# Nanobody design against a bacterial DUF3601 domain-containing protein

Target sequence: MPNSFTAFSLKPGQIYRVKAAFVDYDRKEHLVGETWRFVRYNFVPYDDGLTLYLEPLNEANGHRVIRLRCAPEDQEAIADHFSDFVEVMNPGSE

Starting nanobody (VHH): EVQLVESGGGTVQPGGSLRLSCEVSGTISSNPLYGWDRQAPGKQRELVATINIDGMTGYADSVKGRFAISRDKDKNTVYLEMNNLKPEDTAVYYCDVIWEDPEIGGVYQSWGQGTQVTVSS

Predicted starting complex, target first:
Amino acid sequence: MPNSFTAFSLKPGQIYRVKAAFVDYDRKEHLVGETWRFVRYNFVPYDDGLTLYLEPLNEANGHRVIRLRCAPEDQEAIADHFSDFVEVMNPGSE
Amino acid sequence: EVQLVESGGGTVQPGGSLRLSCEVSGTISSNPLYGWDRQAPGKQRELVATINIDGMTGYADSVKGRFAISRDKDKNTVYLEMNNLKPEDTAVYYCDVIWEDPEIGGVYQSWGQGTQVTVSS
């Protein structure tokens, strides 16, 4: 059974891992194995701009971002089917 | 330097209401996202509500329909209106803001000192 979710339904505080590579609006590549804690998102509908704020797990300083422009010609399909690209870090627990 | 000062906490009975305030001062470089988090004793801090510069809001499932976040641009103050309070809402509530700094690069976050909310009979 699919456990699907969108980028808008990520859970703050939850740790995720990239399971399928994708490229964001800033043309940054997110490779399989990339891991972070989701902090929260900011959506600016005027620009269709979705920013995901992330914390690296191993320390340290600053947040990272993933930007997804939620338009058909950009990252709408990625944002709408985000569970195809990331997974909860410990999904096999139950 | 960004400073946040919370107020409005207190003790109420179950079913009661409180309004928290957060005065924000200092210079924010771009596009802030304001929020309220809470931390109960022995538990991890959790996100409660967010509001962005355009007024778009978000809520944790546990508070949706009971809490409302708002912002007064003139006073540069963020509010959390809490209704139908339950004992599990007992926590220290922190105001925070996340912003970006295009000059240095990166994303930054500041928190206030927190204000105690206690819900008990």
């Amino acid at each position: 059974m699919p456990n699907s979710f969108t980028a808008f339904s990520l859970k703050p505080g939850q740790i995720y891992r990239v399971k399928a590579a994708f490229v964001d609006y800033d043309r940054k590549e997110h490779l399989v194995g990339e891991t972070w804690r989701f902090v929260r998102y900011n959506f600016v509908p005027y620009d269709d701009g979705l920013t995901l704020y992330l914390e690296p797990l191993n320390e340290a300083n600053g947040h990272r971002v993933i930007r997804l422009r939620c338009a058909p010609e950009d990252q709408e399909a990625i944002a709408d089917h985000f569970s195809d690209f990331v997974e909860v870090m410990n999904p096999g627990s139950e | 330097e960004v400073q946040l000062v919370e107020s409005g906490g207190g003790t109420v009975q179950p079913g009661g209401s409180l309004r928290l305030s957060c005065e924000v001062s200092g210079t924010i470089s771009s596009n802030p996202l304001y929020g309220w988090d809470r931390q109960a004793p022995g538990k991890q801090r959790e996100l409660v509500a967010t509001i962005n510069i355009d007024g778009m809001t978000g809520y944790a499932d546990s508070v949706k329909g009971r809490f409302a976040i708002s912002r007064d641009k003139d006073k540069n103050t963020v509010y959390l209106e809490m209704n139908n309070l339950k004992p599990e809402d007992t926590a220290v509530y922190y105001c925070d803001v996340i912003w970006e700094d295009p000059e240095i690069g990166g994303v930054y976050q500041s928190w206030g000192q927190g204000t105690q909310v206690t819900v008990s009979s």

The site lay on the target's strands around R40–V44, Y53 and H63, with nearby loop residues P12 and P45. Binder D37 and D96 formed salt bridges with target R40, while CDR3 lay over target Y53 and H63. Numbering is sequential along each chain, not by an antibody scheme.

All structures and binding effects here, however plausible, were predicted rather than measured. Each step mutated the current lead, meaning the best design up to that point.

## 1. G35->Y, M56->L, V107->A

With G35->Y, M56->L and V107->A, the binder was predicted to hold the target far less firmly. No reliable pose emerged. Alanine offers less surface than V107 had laid against target Y53 and H63, and tyrosine at 35 may have crowded target R40. M56 had rested on target P45, but the three effects could not be separated.

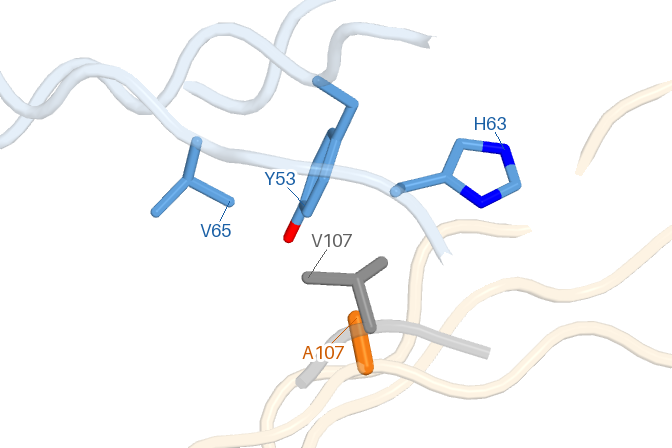
V107->A overlaid on the lead's pose near target Y53, H63 and V65, with the old side chain gray, the new one orange and target residues blue. Each close-up shows one of several predicted models, with close polar atoms joined by dashes; only those that persist from model to model count as bonds in the text.

## 2. T50->D, V107->Y

Benchmarked against the current lead, the T50->D, V107->Y variant ranked far higher for predicted binding, and both mutations were carried forward. In CDR3, Y107 kept valine's contacts with target Y53 and H63, extended to R64 and V65, and hydrogen-bonded to H63 and the backbone of target L54. Binder E100 gained a hydrogen bond to target T51, and binder G105 a backbone bond to target V65. Position 50 stayed marginal, so the larger, hydrogen-bonding ring was the likelier cause.

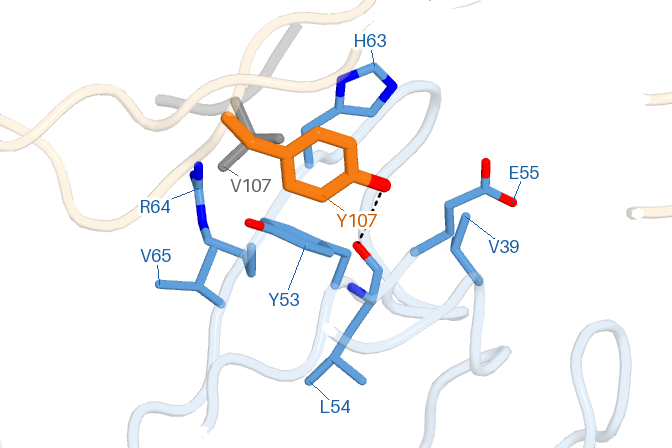
V107->Y among target Y53, L54, H63, R64 and V65.

## 3. I104->L, Q109->F

The flag on I104->L with Q109->F was a possible large affinity loss. The model could not place this variant confidently. In the lead, these CDR3 residues only grazed target R64 and R40 respectively, so their contacts did not explain the result.

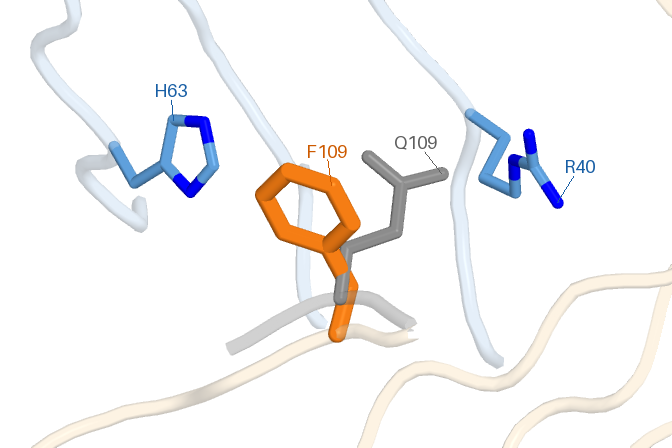
Q109->F overlaid on the lead's pose near target R40 and H63.

## 4. G35->A, D54->N, E100->D

The G35->A, D54->N, E100->D variant performed on par with the current lead in the predictions and was not kept. Binder positions 35 and 54 remained peripheral. The shorter D100 retained a hydrogen bond to target Y53 but lost target T51 and the salt bridge to R67, suggesting that those two contacts were dispensable.

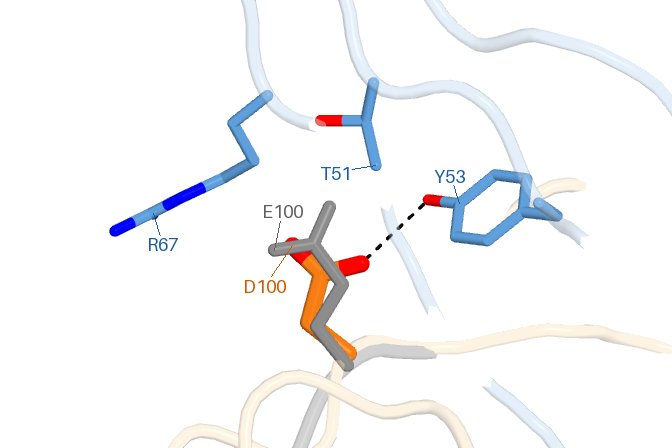
E100->D beside target T51, Y53 and R67.

## 5. D96->Y, Y107->E

Under D96->Y and Y107->E, the modelled interaction was strongly disfavoured, with no dependable pose. One mutation removed a charge partner of target R40. The other put a carboxylate where a ring had covered target Y53 and H63–V65. Either could have been enough.

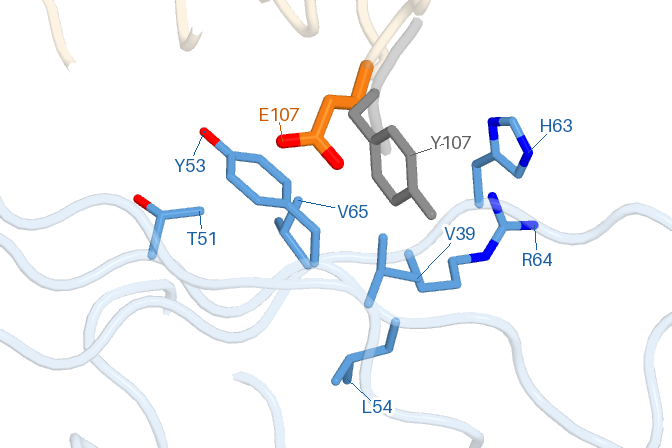
Y107->E overlaid on the lead's pose near target Y53, L54 and H63–V65.

## 6. N52->S, E100->Y

With N52->S and E100->Y, the binder was expected to hold the target much more weakly. Its placement was uncertain. In CDR2, N52 had hydrogen-bonded to target N42 and the F43 backbone, which serine may be too short to bridge. Tyrosine at 100 also traded an acid for bulk beside target T51 and Y53.

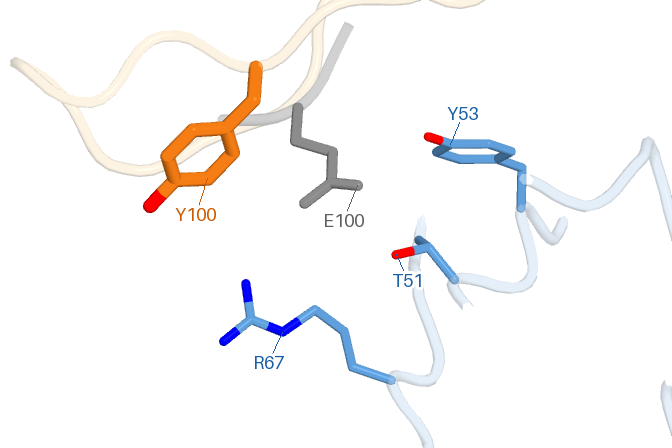
E100->Y overlaid on the lead's pose near target T51, Y53 and R67.

## 7. L33->F, N52->T, Y107->H

The L33->F, N52->T, Y107->H variant ranked far below the current lead for computed binding. It yielded no trustworthy complex. Three contact points changed together: L33 against target R40, N42 and Y53, the N52 amide, and the ring at 107, which became smaller and more polar. None could be blamed alone.

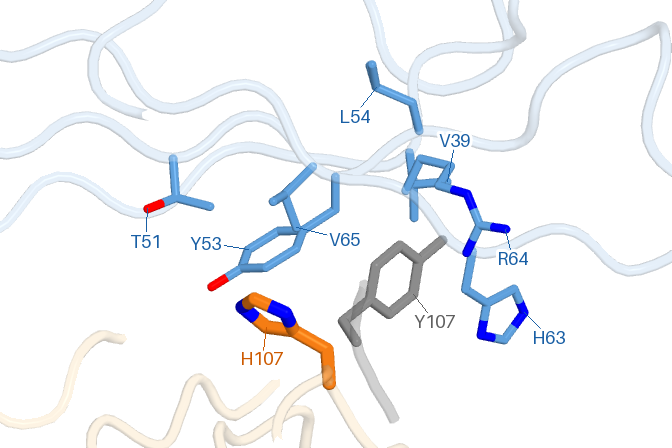
Y107->H overlaid on the lead's pose near target Y53, L54 and H63–V65.

## 8. D54->F, Y107->V

D54->F with Y107->V was flagged for a large predicted drop in affinity. Binder F54 gained packing against target V44, P45 and Y46, but V107 reached only target Y53 and H63. The bonds from binder E100 and G105 gained in step 2 disappeared, although binder Q109 recovered its original bond to target H63. Since D50 was still present, this supported tyrosine as the main source of the earlier gain.

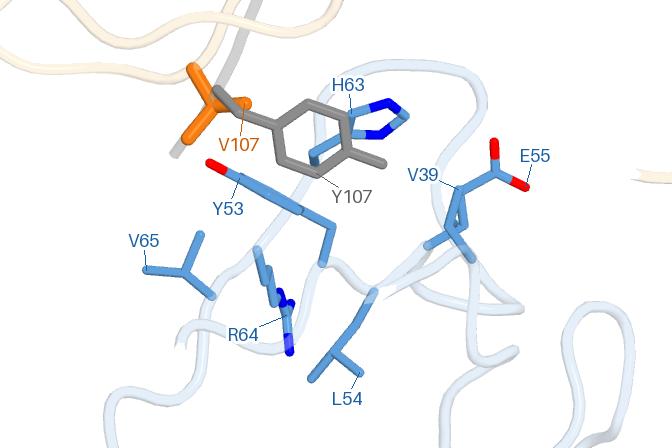
Y107->V among target Y53, L54, H63, R64 and V65.

## 9. N52->M, Q109->Y

Against the target, the N52->M, Q109->Y variant was predicted to perform far worse than the current lead. No convincing pose was found. Methionine cannot reproduce the amide's hydrogen bonds to target N42 and F43. However, an aromatic residue at 109 had also featured in the step 3 loss, leaving the cause open.

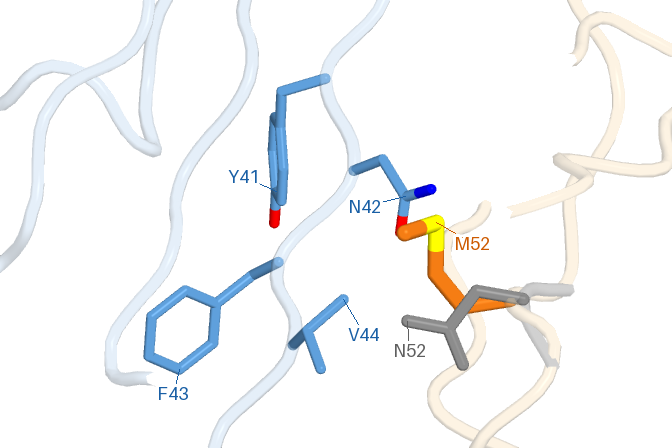
N52->M overlaid on the lead's pose near target Y41–V44.

## 10. D54->F, G105->L, Y107->W

Under D54->F, G105->L and Y107->W, the computed interaction was favoured, and this variant became the current lead. W107 kept tyrosine's contacts, added packing against target V39, L54 and E55, and hydrogen-bonded to the target R64 backbone. L105 reached target D26 and K28 while preserving the backbone bond to V65, and binder F54 lay against target V44 and Y46.

Binder E100 lost its salt bridge to target R67. The extra buried surface probably outweighed this, though no single mutation could be credited.

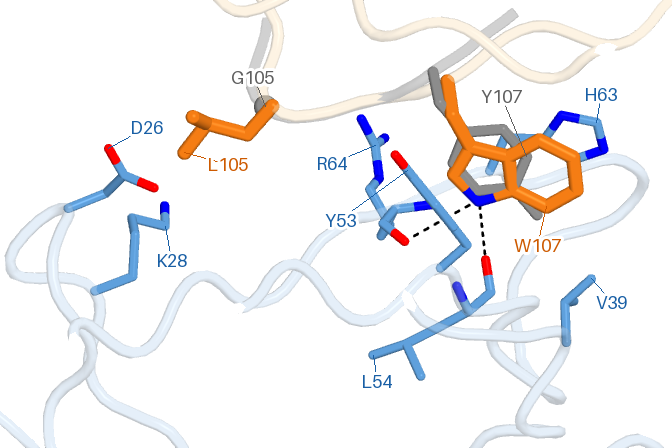
Y107->W and G105->L among target D26, K28, V39, Y53, L54, H63 and R64.

## 11. W107->E, Q109->T

With W107->E and Q109->T, the modelled hold on the target was far weaker, and the pose was unreliable. Q109 had made little contact, whereas W107 had spanned target V39, Y53–E55 and H63–V65. Glutamate probably could not fill that space, and may have been repelled by target E55.

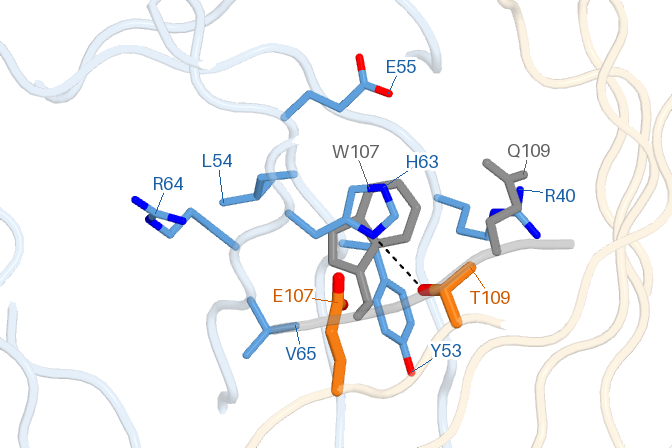
W107->E and Q109->T near target R40, Y53–E55 and H63–V65.

## 12. G35->R, F54->T, D96->E

The G35->R, F54->T, D96->E variant ranked far lower than the current lead for predicted binding. It could not be positioned with confidence. Arginine brought bulk and like charge near target R40, while glutamate lengthened one of that residue's salt-bridge partners. Threonine also removed the ring beside target V44 and Y46. Any of these may have contributed.

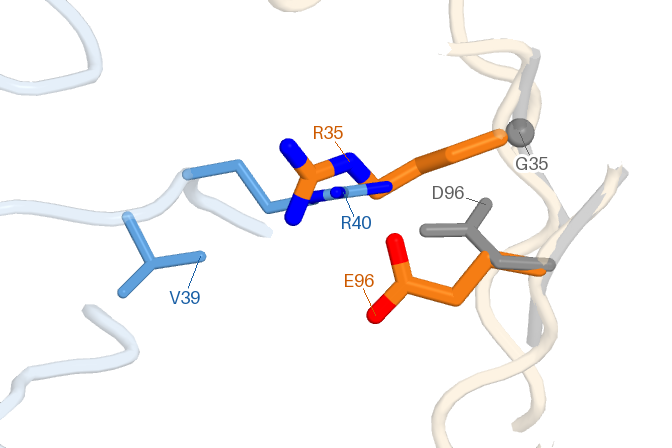
G35->R and D96->E overlaid on the lead's pose near target V39 and R40.

## 13. L105->Y, G106->K

The flag on L105->Y with G106->K was little expected change in affinity, and the lead was retained. Y105 made leucine's contacts with target D26, K28 and V65. K106 lay against target R64, where added packing may have offset the repulsion between two positive charges.

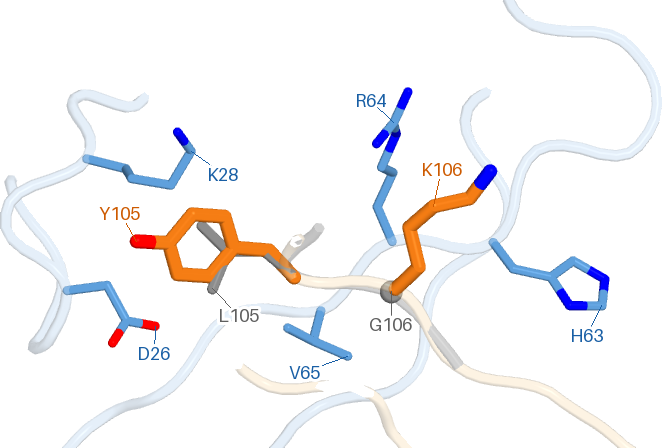
L105->Y and G106->K near target D26, K28 and H63–V65.

## 14. L105->F, G106->S

The L105->F, G106->S variant performed about as well as the current lead in the model and was not adopted. F105 preserved leucine's contacts. S106 added a hydrogen bond to the target H63 backbone, and binder E100 regained target R67. These extra polar contacts brought no evident benefit, perhaps because water competes for such groups.

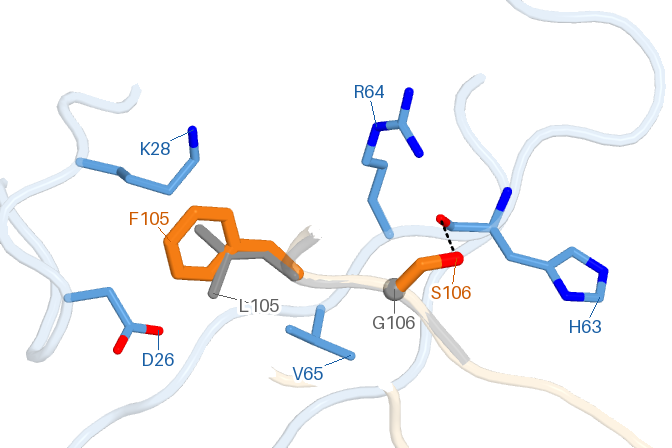
L105->F and G106->S near target D26, K28 and H63–V65.

## 15. E100->R, Y108->L

Under E100->R and Y108->L, the predicted interaction was heavily disfavoured, leaving no credible pose. E100 had hydrogen-bonded to target T51 and Y53, and arginine would put a positive charge near target R67. Y108 had only brushed target H63, though it might have supported the CDR3 loop.

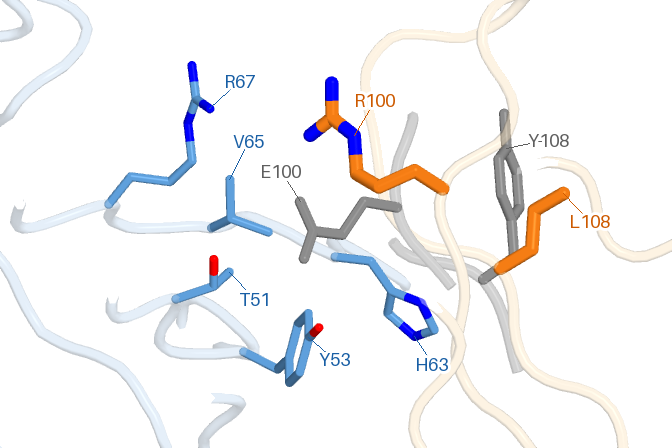
E100->R and Y108->L overlaid on the lead's pose near target T51, Y53, H63 and R67.

## 16. F54->L, W107->Q

With F54->L and W107->Q, the binder was computed to grip the target far less firmly. The complex was poorly defined. Glutamine can hydrogen-bond but lacks tryptophan's broad, flat face. That probably mattered more than the smaller contact of binder F54 with target V44 and Y46.

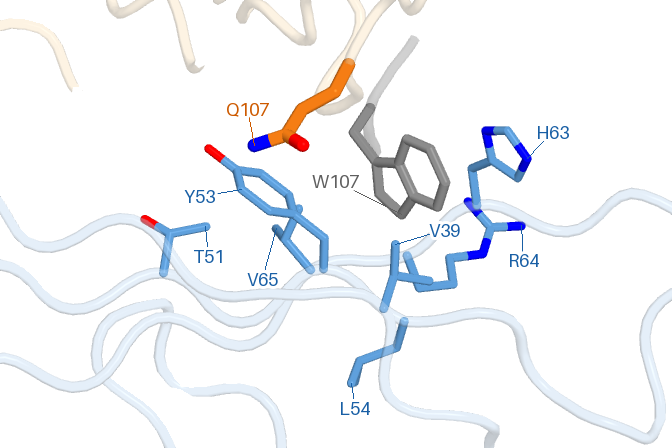
W107->Q overlaid on the lead's pose near target V39, Y53, L54 and H63–V65.

## 17. F54->M, E100->L

Benchmarked against the current lead, the F54->M, E100->L variant ranked lower for modelled binding. M54 only skimmed target V44 and Y46. L100 touched target V65 but gave up the hydrogen bonds to T51 and Y53, and binder N31 lost a backbone bond to target N42. Given the neutral result in step 4, losing the Y53 bond may have mattered, as may the thinner packing at binder position 54.

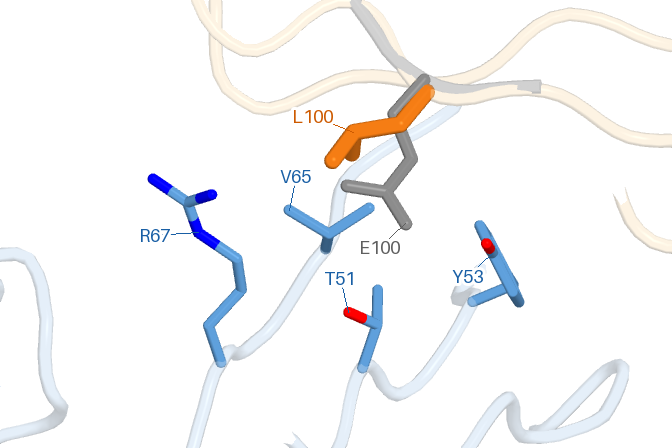
E100->L beside target T51, Y53, V65 and R67.

## 18. L33->T, L105->F, G106->Q

L33->T, L105->F and G106->Q were flagged as roughly neutral for predicted affinity, so the lead stood. T33 hydrogen-bonded to target R40 but no longer packed against Y53. F105 behaved like leucine, and Q106 stayed peripheral. Binder D37 lost its salt bridge to target R40, while binder D50, M56 and E100 gained contacts with target R40, F43 and R67 respectively. The changes apparently balanced.

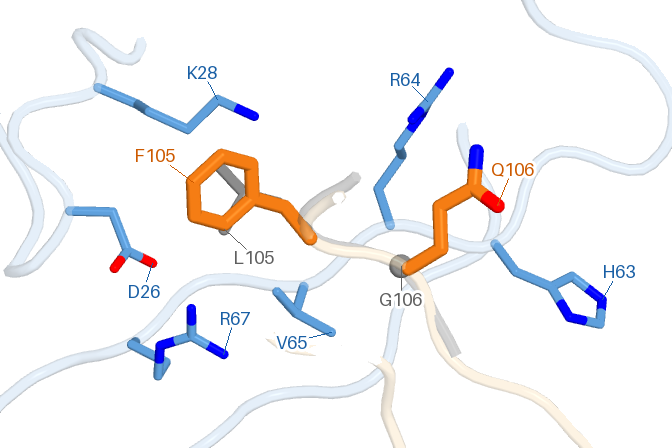
L105->F and G106->Q near target D26, K28, H63–V65 and R67.

## The best design and what the target wants

The best design came from step 10 and carried T50->D, D54->F, G105->L and V107->W. It had a confidently modelled interface and ranked far above the start for predicted binding.

Final sequence: EVQLVESGGGTVQPGGSLRLSCEVSGTISSNPLYGWDRQAPGKQRELVADINIFGMTGYADSVKGRFAISRDKDKNTVYLEMNNLKPEDTAVYYCDVIWEDPEILGWYQSWGQGTQVTVSS

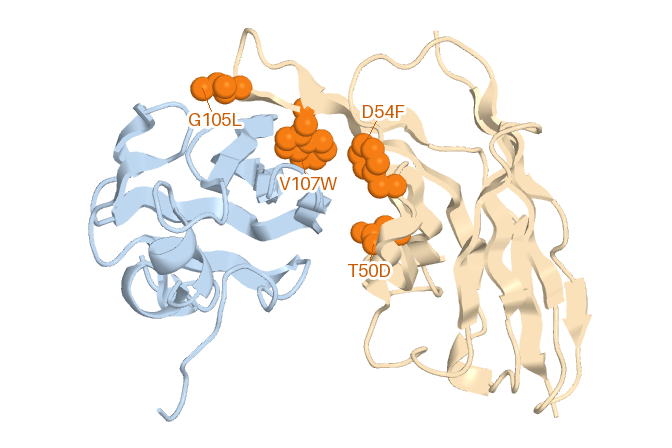
The whole final complex, with the target pale blue, the binder pale orange and side chains that differ from the start as orange spheres.

Above all, the predictions favoured a large, hydrogen-bonding aromatic at binder position 107, tryptophan or tyrosine, covering target Y53 and H63–V65 and bonding to the L54 backbone. They also favoured keeping binder D96 paired with target R40, N52 bonded to target N42 and F43, and an acid at 100 within reach of target Y53. These preferences were inferred from combined mutations.

At the edges, binder F54 suited target V44 and Y46. Leucine, phenylalanine and tyrosine at 105 all fitted against target D26 and K28, and position 106 tolerated several side chains.

The predictions argued against small or non-aromatic residues at 107, replacing N52 or D96, and non-acidic residues at 100. Bulky residues at 35 and substitutions at 109 appeared only in variants predicted to be far worse, so both call for caution, although neither was tested alone.